A glutamate on a helix of the target, a lipoyl-binding domain-containing protein, sat where the heavy and light chains of an antibody Fv met. It belonged to an acidic cluster flanked by strands bearing nonpolar side chains.

Target sequence: MTVKYHVNGLWIEKKDDQIIIGLSEKGQDDAGDIMFANLMIDSDYLEAGDTLIGVEGAKAVTDFTTPFAGNVLAIHEAIEEDFDLLNSTDRADNWIVKLRPKDTSLFSQLLDKPFPSEDSVG

Starting design: VH: EVQLVQSGAEVKKPGASVKVSCKASGYTFTNSYIHWVRQAPGQGLEWIGGIVPYHGKTVYRRKFQGRVTMTADTSTSTVYMELSSLRSEDTAVYYCARFFRLTGGLVWGQGTLVTVSS VL: DVQVTQSPSSLSASVGDRVTITCRSSQSLTGIFGINRFSWYLHKPGKAPQLLIYEVSNRASGVPDRFSGSGSGTDFTLTISSLQPEDFATYYCMQSFGRQKTFGQGTKVEIK

Co-folded model of the target and the binder:
């Protein structure tokens, strides 16, 4: 199992034929303390760029979009009732969706750390 | 189809405990809160609390804190609500319910009558 | 904690009447996206509660057009435009925010 990071504030874990997407430390830092969350996954299938979740944090109102297209296998529904799950640093708490991806070629291009460096961004 | 199916009616004496089960089907059981709501005779609906099966995290209404315990068995897709130190005013129909708005919608179990009598 | 006050506690009406039920939440729980998880339920003895309206004004699947919800801030209304025989029941509003669920006291709609 391998966890990598997207610059938009998500962690991605590849496990067998599935990926799990959750809120990374960068995503938490960008939003600040999260006080409200609204899941926007209303289909069995997502296209890349589709919105997963909107959050209201102390620093910003932020929409997080999926970098991967694929079939939706699971949604972390408790997030809409327990916003503090998104403030946790435990990936078991802050995951959002599980997908069976159409194409995983992007995974190798993701970051190894939650925050981009000048070399990674550049 | 999302369904919540509850255990059968119970008759208990004051001071006893009751454990009501709620079996879920038709959705991913582990990822959302299952809530418990009761209605005593002649009374309105009263929220008791909820559990997320995957995490085992619970929330209880303050009134019930210390008397209610909610647990989950993910292998059987079943949640349990145990209410201890029963009193006659705990006589009610107890419902489990899922209040998630996106997938499967809002679903209630059929209700379980718990009667507390001497 | 959030409290919800529902009125009236009961009313008598005839088939065809327009019925209005109100709820007031002790605080506004509309998020920055404009979403409030405020809902209305119908409940008959011996049956599970039935969802009528979710997120203030959205009619649940299979619910007839005569049911409508409205409101903002702390004040919310359920309207039945033309009461039918199957509508004689007790109605509850519920405020949901985070993990907490708060029901109004209920409104019993009785045949006149």
């Amino acid at each position: 199992m391998t966890v990598k990071y997207h610059v938009n504030g998500l962690w991605i874990e590849k496990k067998d034929d599935q990926i799990i997407i959750g809120l990374s430390e960068k995503g938490q830092d960008d939003a600040g303390d999260i006080m409200f969350a609204n899941l926007m996954i209303d289909s069995d299938y997502l296209e890349a760029g589709d919105t997963l979740i909107g959050v209201e944090g102390a620093k910003a109102v932020t929409d997080f979009t999926t970098p991967f297209a694929g079939n939706v296998l699971a949604i972390h529904e408790a997030i809409e009732e327990d916003f503090d799950l998104l403030n946790s640093t435990d990936r078991a708490d802050n995951w959002i969706v599980k997908l069976r991806p159409k194409d995983t070629s992007l995974f190798s291009q993701l970051l190894d750390k939650p925050f981009p460096s000048e070399d990674s961004v550049g | 189809e999302v369904q919540l199916v509850q255990s059968g009616a119970e008759v208990k004496k004051p001071g006893a405990s009751v454990k009501v089960s709620c079996k879920a089907s038709g959705y991913t059981f582990t990822n959302s809160y299952i809530h418990w709501v009761r209605q005593a005779p002649g009374q309105g609906l009263e929220w008791i609390g909820g559990i997320v099966p995957y995490h085992g995290k619970t929330v209880y209404r303050r009134k019930f804190q210390g008397r209610v315990t909610m647990t989950a068995d993910t292998s059987t897709s079943t949640v349990y609500m145990e209410l201890s130190s029963l009193r006659s005013e705990d006589t009610a129909v107890y419902y489990c319910a899922r209040f998630f708005r996106l997938t499967g919608g809002l679903v209630w179990g059929q209700g379980t009558l718990v009667t507390v009598s001497s | 904690d959030v409290q919800v006050t529902q009125s009236p506690s009961s009313l008598s009406a005839s088939v065809g009447d327009r019925v209005t039920i109100t709820c007031r939440s002790s605080q506004s729980l509309t998020g920055i996206f404009g979403i409030n998880r405020f809902s209305w339920y119908l409940h008959k003895p011996g049956k599970a509660p039935q969802l009528l309206i979710y997120e203030v004004s959205n009619r649940a699947s299979g619910v007839p057009d005569r049911f409508s919800g409205s409101g903002s801030g702390t004040d919310f209304t359920l309207t039945i435009s033309s009461l039918q025989p199957e509508d004689f029941a007790t109605y509850y509003c519920m405020q949901s925010f985070g993990r907490q669920k708060t029901f109004g006291q209920g409104t019993k709609v009785e045949i006149k």

All structures and binding effects described here were computed, and confirming them would take experiments. Numbering is sequential along each chain, and binder residues are marked heavy or light.

In the starting model, that glutamate, target E81, contacted heavy Y33 and H35 and light R99 and K101. Target E77, E80 and D82 completed the cluster, while the first light-chain loop, CDR-L1, lay against the strands.

## Trial 1: light K101H

The predicted interaction made by the light K101H variant lost strength against the starting design. The CDR-L3 lysine had formed a salt bridge with target E81, and the variant could not be placed reliably on the target. Histidine, shorter and mostly uncharged, probably could not maintain that pairing.

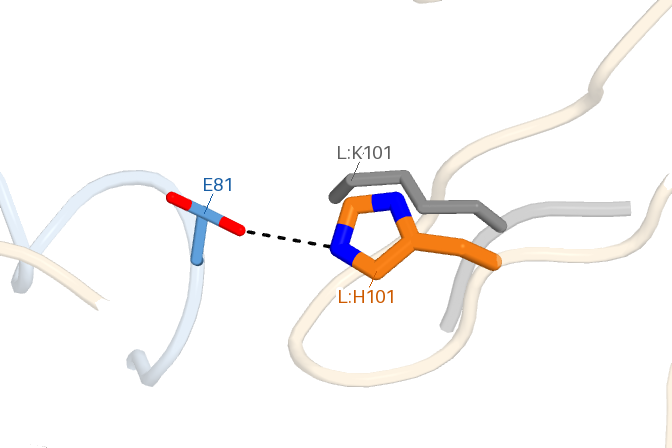
Light K101H is shown beside target E81, with the old side chain in gray, the new one in orange and the target residue in blue. Throughout, dashed lines are the polar contacts of just the one model drawn; the description keeps to bonds found in a majority of the models.

## Trial 2: heavy T28Q + heavy S32R + light R37G

In this model, heavy T28Q + heavy S32R + light R37G appeared to leave the starting design far worse at binding the target. Heavy T28 had made no stable contact, but heavy S32 had hydrogen-bonded to target E77, and light R37 had hydrogen-bonded to target N38 and formed a salt bridge with E80. No dependable binding geometry emerged. Loss of the light-chain arginine or crowding near target E77 could have been responsible.

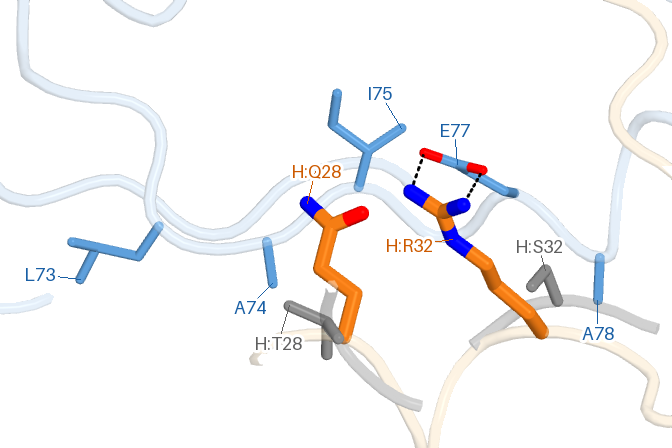
Heavy S32R and T28Q are shown with target L73, A74, I75, E77 and A78.

## Trial 3: heavy Y33R

The heavy Y33R variant showed far poorer predicted binding than the starting design. The CDR-H1 tyrosine had rested against target A78, E81 and D82 and hydrogen-bonded to D82. The variant's placement was uncertain, but a complementary charge apparently could not make up for the lost ring and hydroxyl.

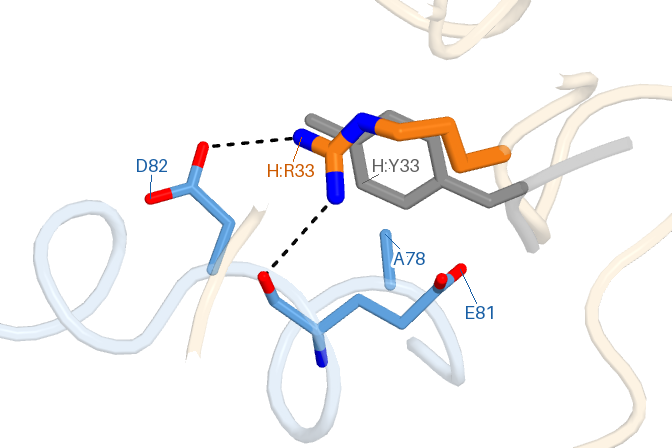
Heavy Y33R is shown with target A78, E81 and D82.

## Trial 4: heavy F99E

With heavy F99E, the modelled interaction lost much of the starting design's strength. The CDR-H3 phenylalanine had only grazed target E81, so little direct contact was at stake. The variant had no well-defined position on the target, plausibly because the acidic cluster repelled the added carboxylate.

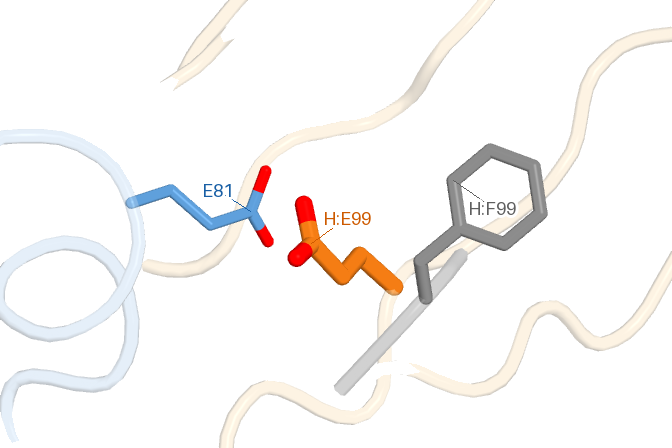
Heavy F99E, laid onto the earlier design's pose, is shown near target E81.

## Trial 5: heavy Y33D + light I35V + light R99L

Heavy Y33D + light I35V + light R99L appeared, in the model, to make the starting design a far weaker binder. The replacements put an acid where heavy Y33 had met target E81 and D82, shortened light I35 beside target N38, and removed the charge of light R99 near the cluster. No reliable complex was obtained. Poorer charge complementarity was a likely contributor, although the effects could not be separated.

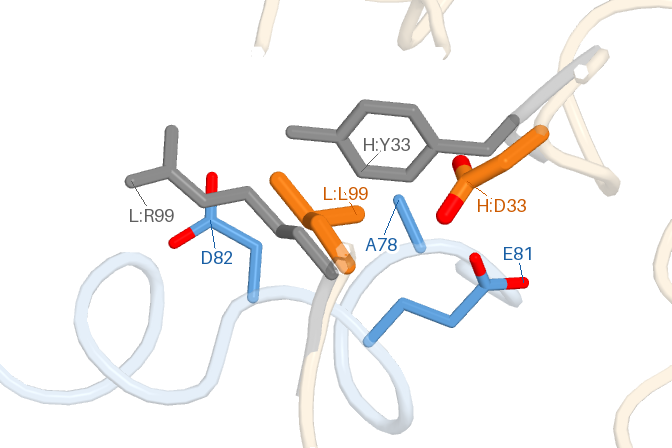
Heavy Y33D and light R99L, laid onto the earlier design's pose, are shown with target A78, E81 and D82.

## Trial 6: light F33Y

The light F33Y variant showed better predicted binding than the starting design. The phenylalanine had lain against target F36, G54, V55 and V61. Tyrosine instead met target M40 and hydrogen-bonded to D63, while light I32 took over the contacts with target F36, G54 and V55. The loop thus seemed to gain a polar anchor while keeping the nonpolar patch covered. This variant became the best design so far.

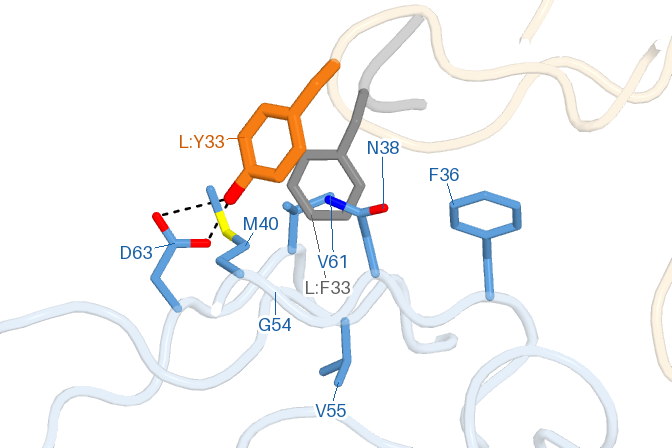
Light F33Y is shown with target F36, N38, M40, G54, V55, V61 and D63.

## Trial 7: heavy F100R + light G31W + light R99K

The computed interaction of the heavy F100R + light G31W + light R99K variant roughly kept the strength of the best design so far. Light W31 reached target M35 and F36, where glycine had offered little, and light K99 preserved the backbone hydrogen bond to target E81. However, heavy R100 gave up the phenylalanine's contacts with target L39 and E77, and heavy R101 exchanged its bonds to target N38 and E80 for one to the I41 backbone. Gains and losses may have cancelled, and the replacements were not kept.

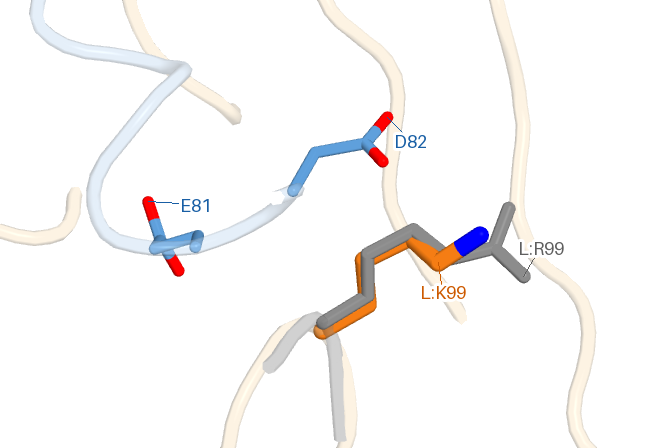
Light R99K is shown with target E81 and D82.

## Trial 8: heavy V52L

In this model, heavy V52L appeared to leave the binder better at binding than the best design so far. The CDR-H2 valine had touched only target A78, whereas leucine also reached L85. Nearby, heavy Y54 gained contact with target H76 and hydrogen bonds to D93 and the A92 backbone. The longer nonpolar side chain probably improved the loop's fit, and it was carried forward.

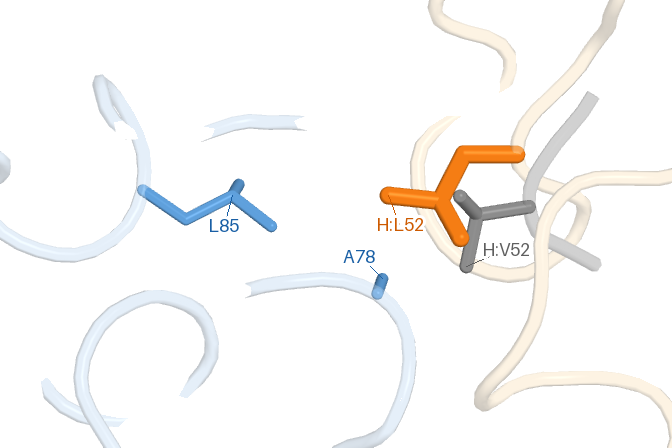
Heavy V52L is shown with target A78 and L85.

## Trial 9: heavy F99R

The heavy F99R variant showed essentially unchanged predicted binding relative to the best design so far. Arginine lay along target E80 and E81 and formed a salt bridge with E80, suiting a position where glutamate had fared badly. Meanwhile, heavy F100 lost contact with target L39 and E77, and heavy S32 lost its hydrogen bond to target E77, perhaps offsetting the gain. The variant was set aside.

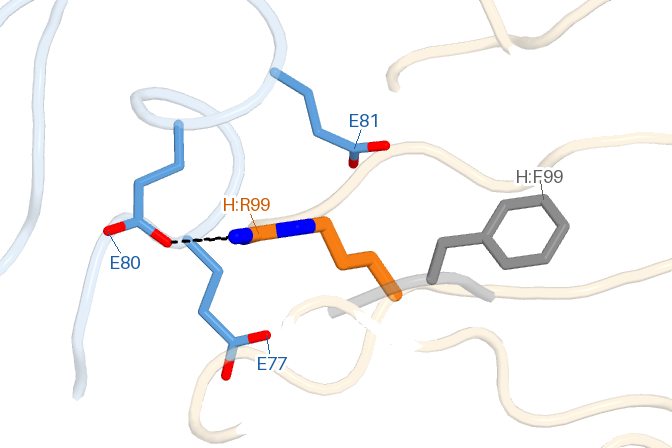
Heavy F99R is shown with target E77, E80 and E81.

## Trial 10: heavy Y54G + F99R + R101W

With heavy Y54G + F99R + R101W, the predicted interaction gained strength over the best design so far. Heavy R101 had made polar contacts with target N38, E80 and the L39 backbone, whereas tryptophan settled against target L39, I75 and E77. Heavy R99 now supplied a salt bridge to target E80. Heavy G54 retained none of the tyrosine's contacts, and heavy S32 and F100 suffered the same losses as in trial 9.

Because heavy F99R alone had been neutral, the gain presumably needed at least one of its partners. One reading is that arginine took over the charge pairing while tryptophan covered nonpolar surface. All three replacements were carried forward.

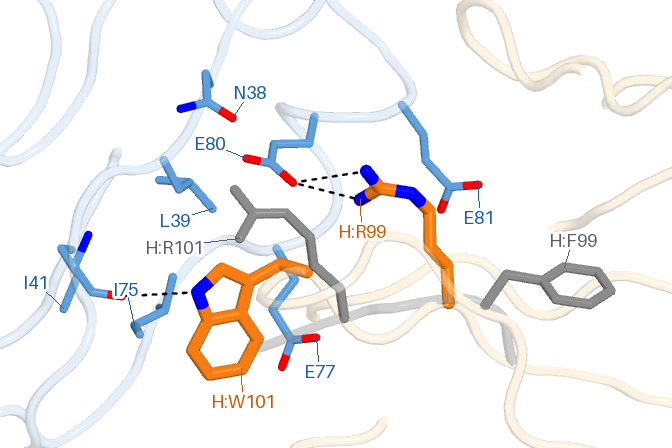
Heavy R101W and F99R are shown with target N38, L39, I41, I75, E77, E80 and E81.

## Trial 11: heavy N31M + heavy H35R + light Y33R

As modelled, heavy N31M + heavy H35R + light Y33R left the binder far worse at binding than the best design so far. Each replacement removed a hydrogen-bonding side chain: heavy N31 had bonded to the target I75 backbone, heavy H35 to target E81, and light Y33 to target D63. The resulting complex was too uncertain to interpret, and no single replacement could be blamed.

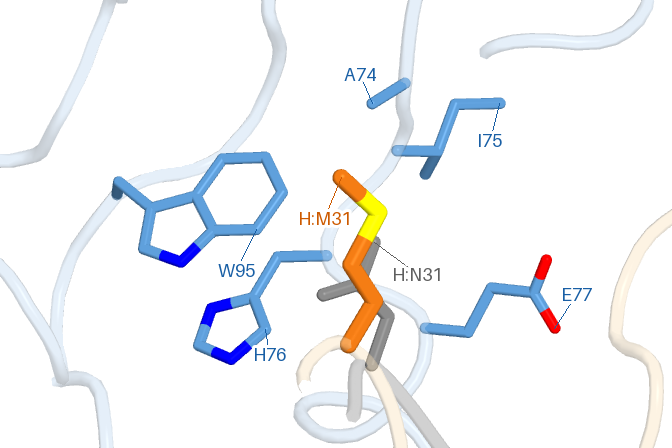
Heavy N31M is shown with target A74, I75, H76, E77 and W95.

## Trial 12: heavy W101Y + light I35K + light R99N

The heavy W101Y + light I35K + light R99N variant showed far poorer computed binding than the best design so far. Heavy Y101 kept the tryptophan's partners and added a hydrogen bond to the target I41 backbone. Light K35 lost the isoleucine's contact with target F36 and only brushed N38, light N99 lost contact with target D82, and light I32 came away from target F36, G54 and V55. The contacts pointed toward the light-chain replacements, but neither was tested alone.

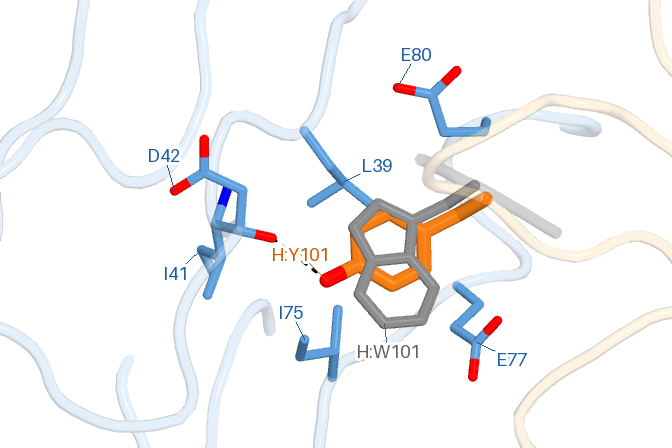
Heavy W101Y is shown with target L39, I41, D42, I75, E77 and E80.

## Trial 13: heavy Y33R

When heavy Y33R was made in the best design so far, the predicted interaction lost much of its strength. Arginine formed salt bridges with target E81 and D82, but the tyrosine's packing against A78, E81 and D82 was gone, and the CDR-L1 contacts also shifted. Together with trial 3, this suggested that the ring's fit mattered more here than charge.

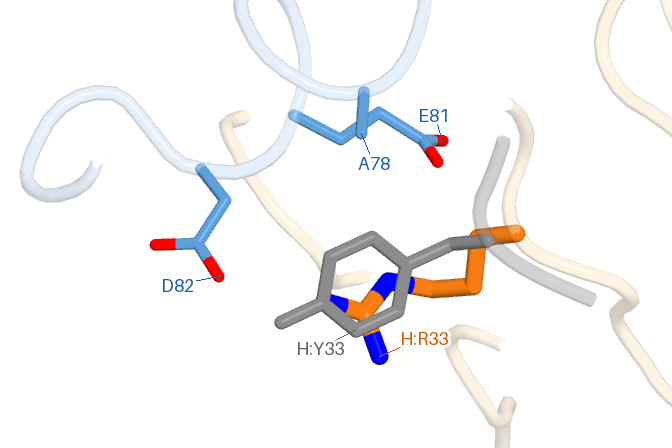
Heavy Y33R is shown beside target A78, E81 and D82.

## Trial 14: heavy N31Q

In this model, heavy N31Q appeared to leave the binder far weaker than the best design so far. Glutamine retained the backbone hydrogen bonds with target E77 and A78 and the contact with W95, but lost the bond to the I75 backbone. Its extra methylene probably moved the amide out of position.

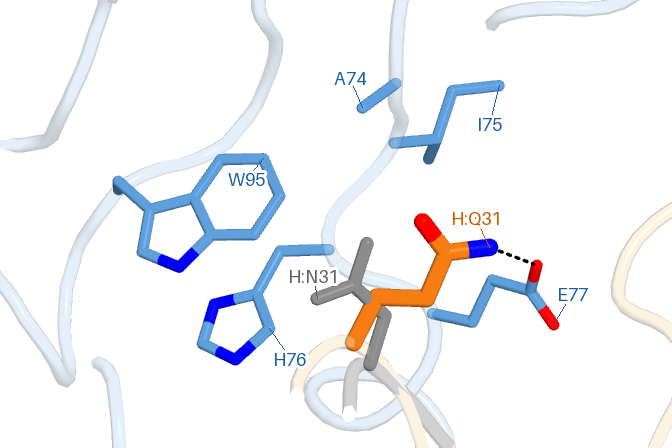
Heavy N31Q is shown with target A74, I75, H76, E77 and W95.

## The resulting design

The best design overall came from trial 10 and carried light F33Y with heavy V52L + Y54G + F99R + R101W. It was predicted to bind far better than the start, through a confidently modelled interface.

Final design: VH: EVQLVQSGAEVKKPGASVKVSCKASGYTFTNSYIHWVRQAPGQGLEWIGGILPGHGKTVYRRKFQGRVTMTADTSTSTVYMELSSLRSEDTAVYYCARRFWLTGGLVWGQGTLVTVSS VL: DVQVTQSPSSLSASVGDRVTITCRSSQSLTGIYGINRFSWYLHKPGKAPQLLIYEVSNRASGVPDRFSGSGSGTDFTLTISSLQPEDFATYYCMQSFGRQKTFGQGTKVEIK

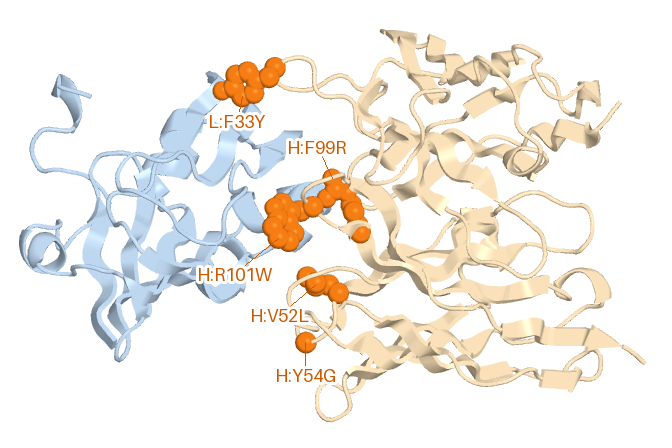
The whole final complex is shown with the target in pale blue, the binder in pale orange and the side chains that differ from the start as orange spheres.

The predictions favored positive charges around the acidic cluster: heavy R98 at target E77, heavy R99 and light R37 at target E80, light K101 at target E81, and heavy K57 at target D82. Beside these, they favored nonpolar bulk, with heavy L52 over target A78 and L85, light I32 and I35 on the strands and, in the combination tested, heavy W101 over target L39 and I75. Well-placed hydrogen bonds from heavy N31, Y33 and H35 and light Y33 completed the interface. The predictions argued against an acid at heavy 99, histidine at light 101, a longer side chain at heavy 31, and trading the heavy Y33 ring for a charge, even a complementary one.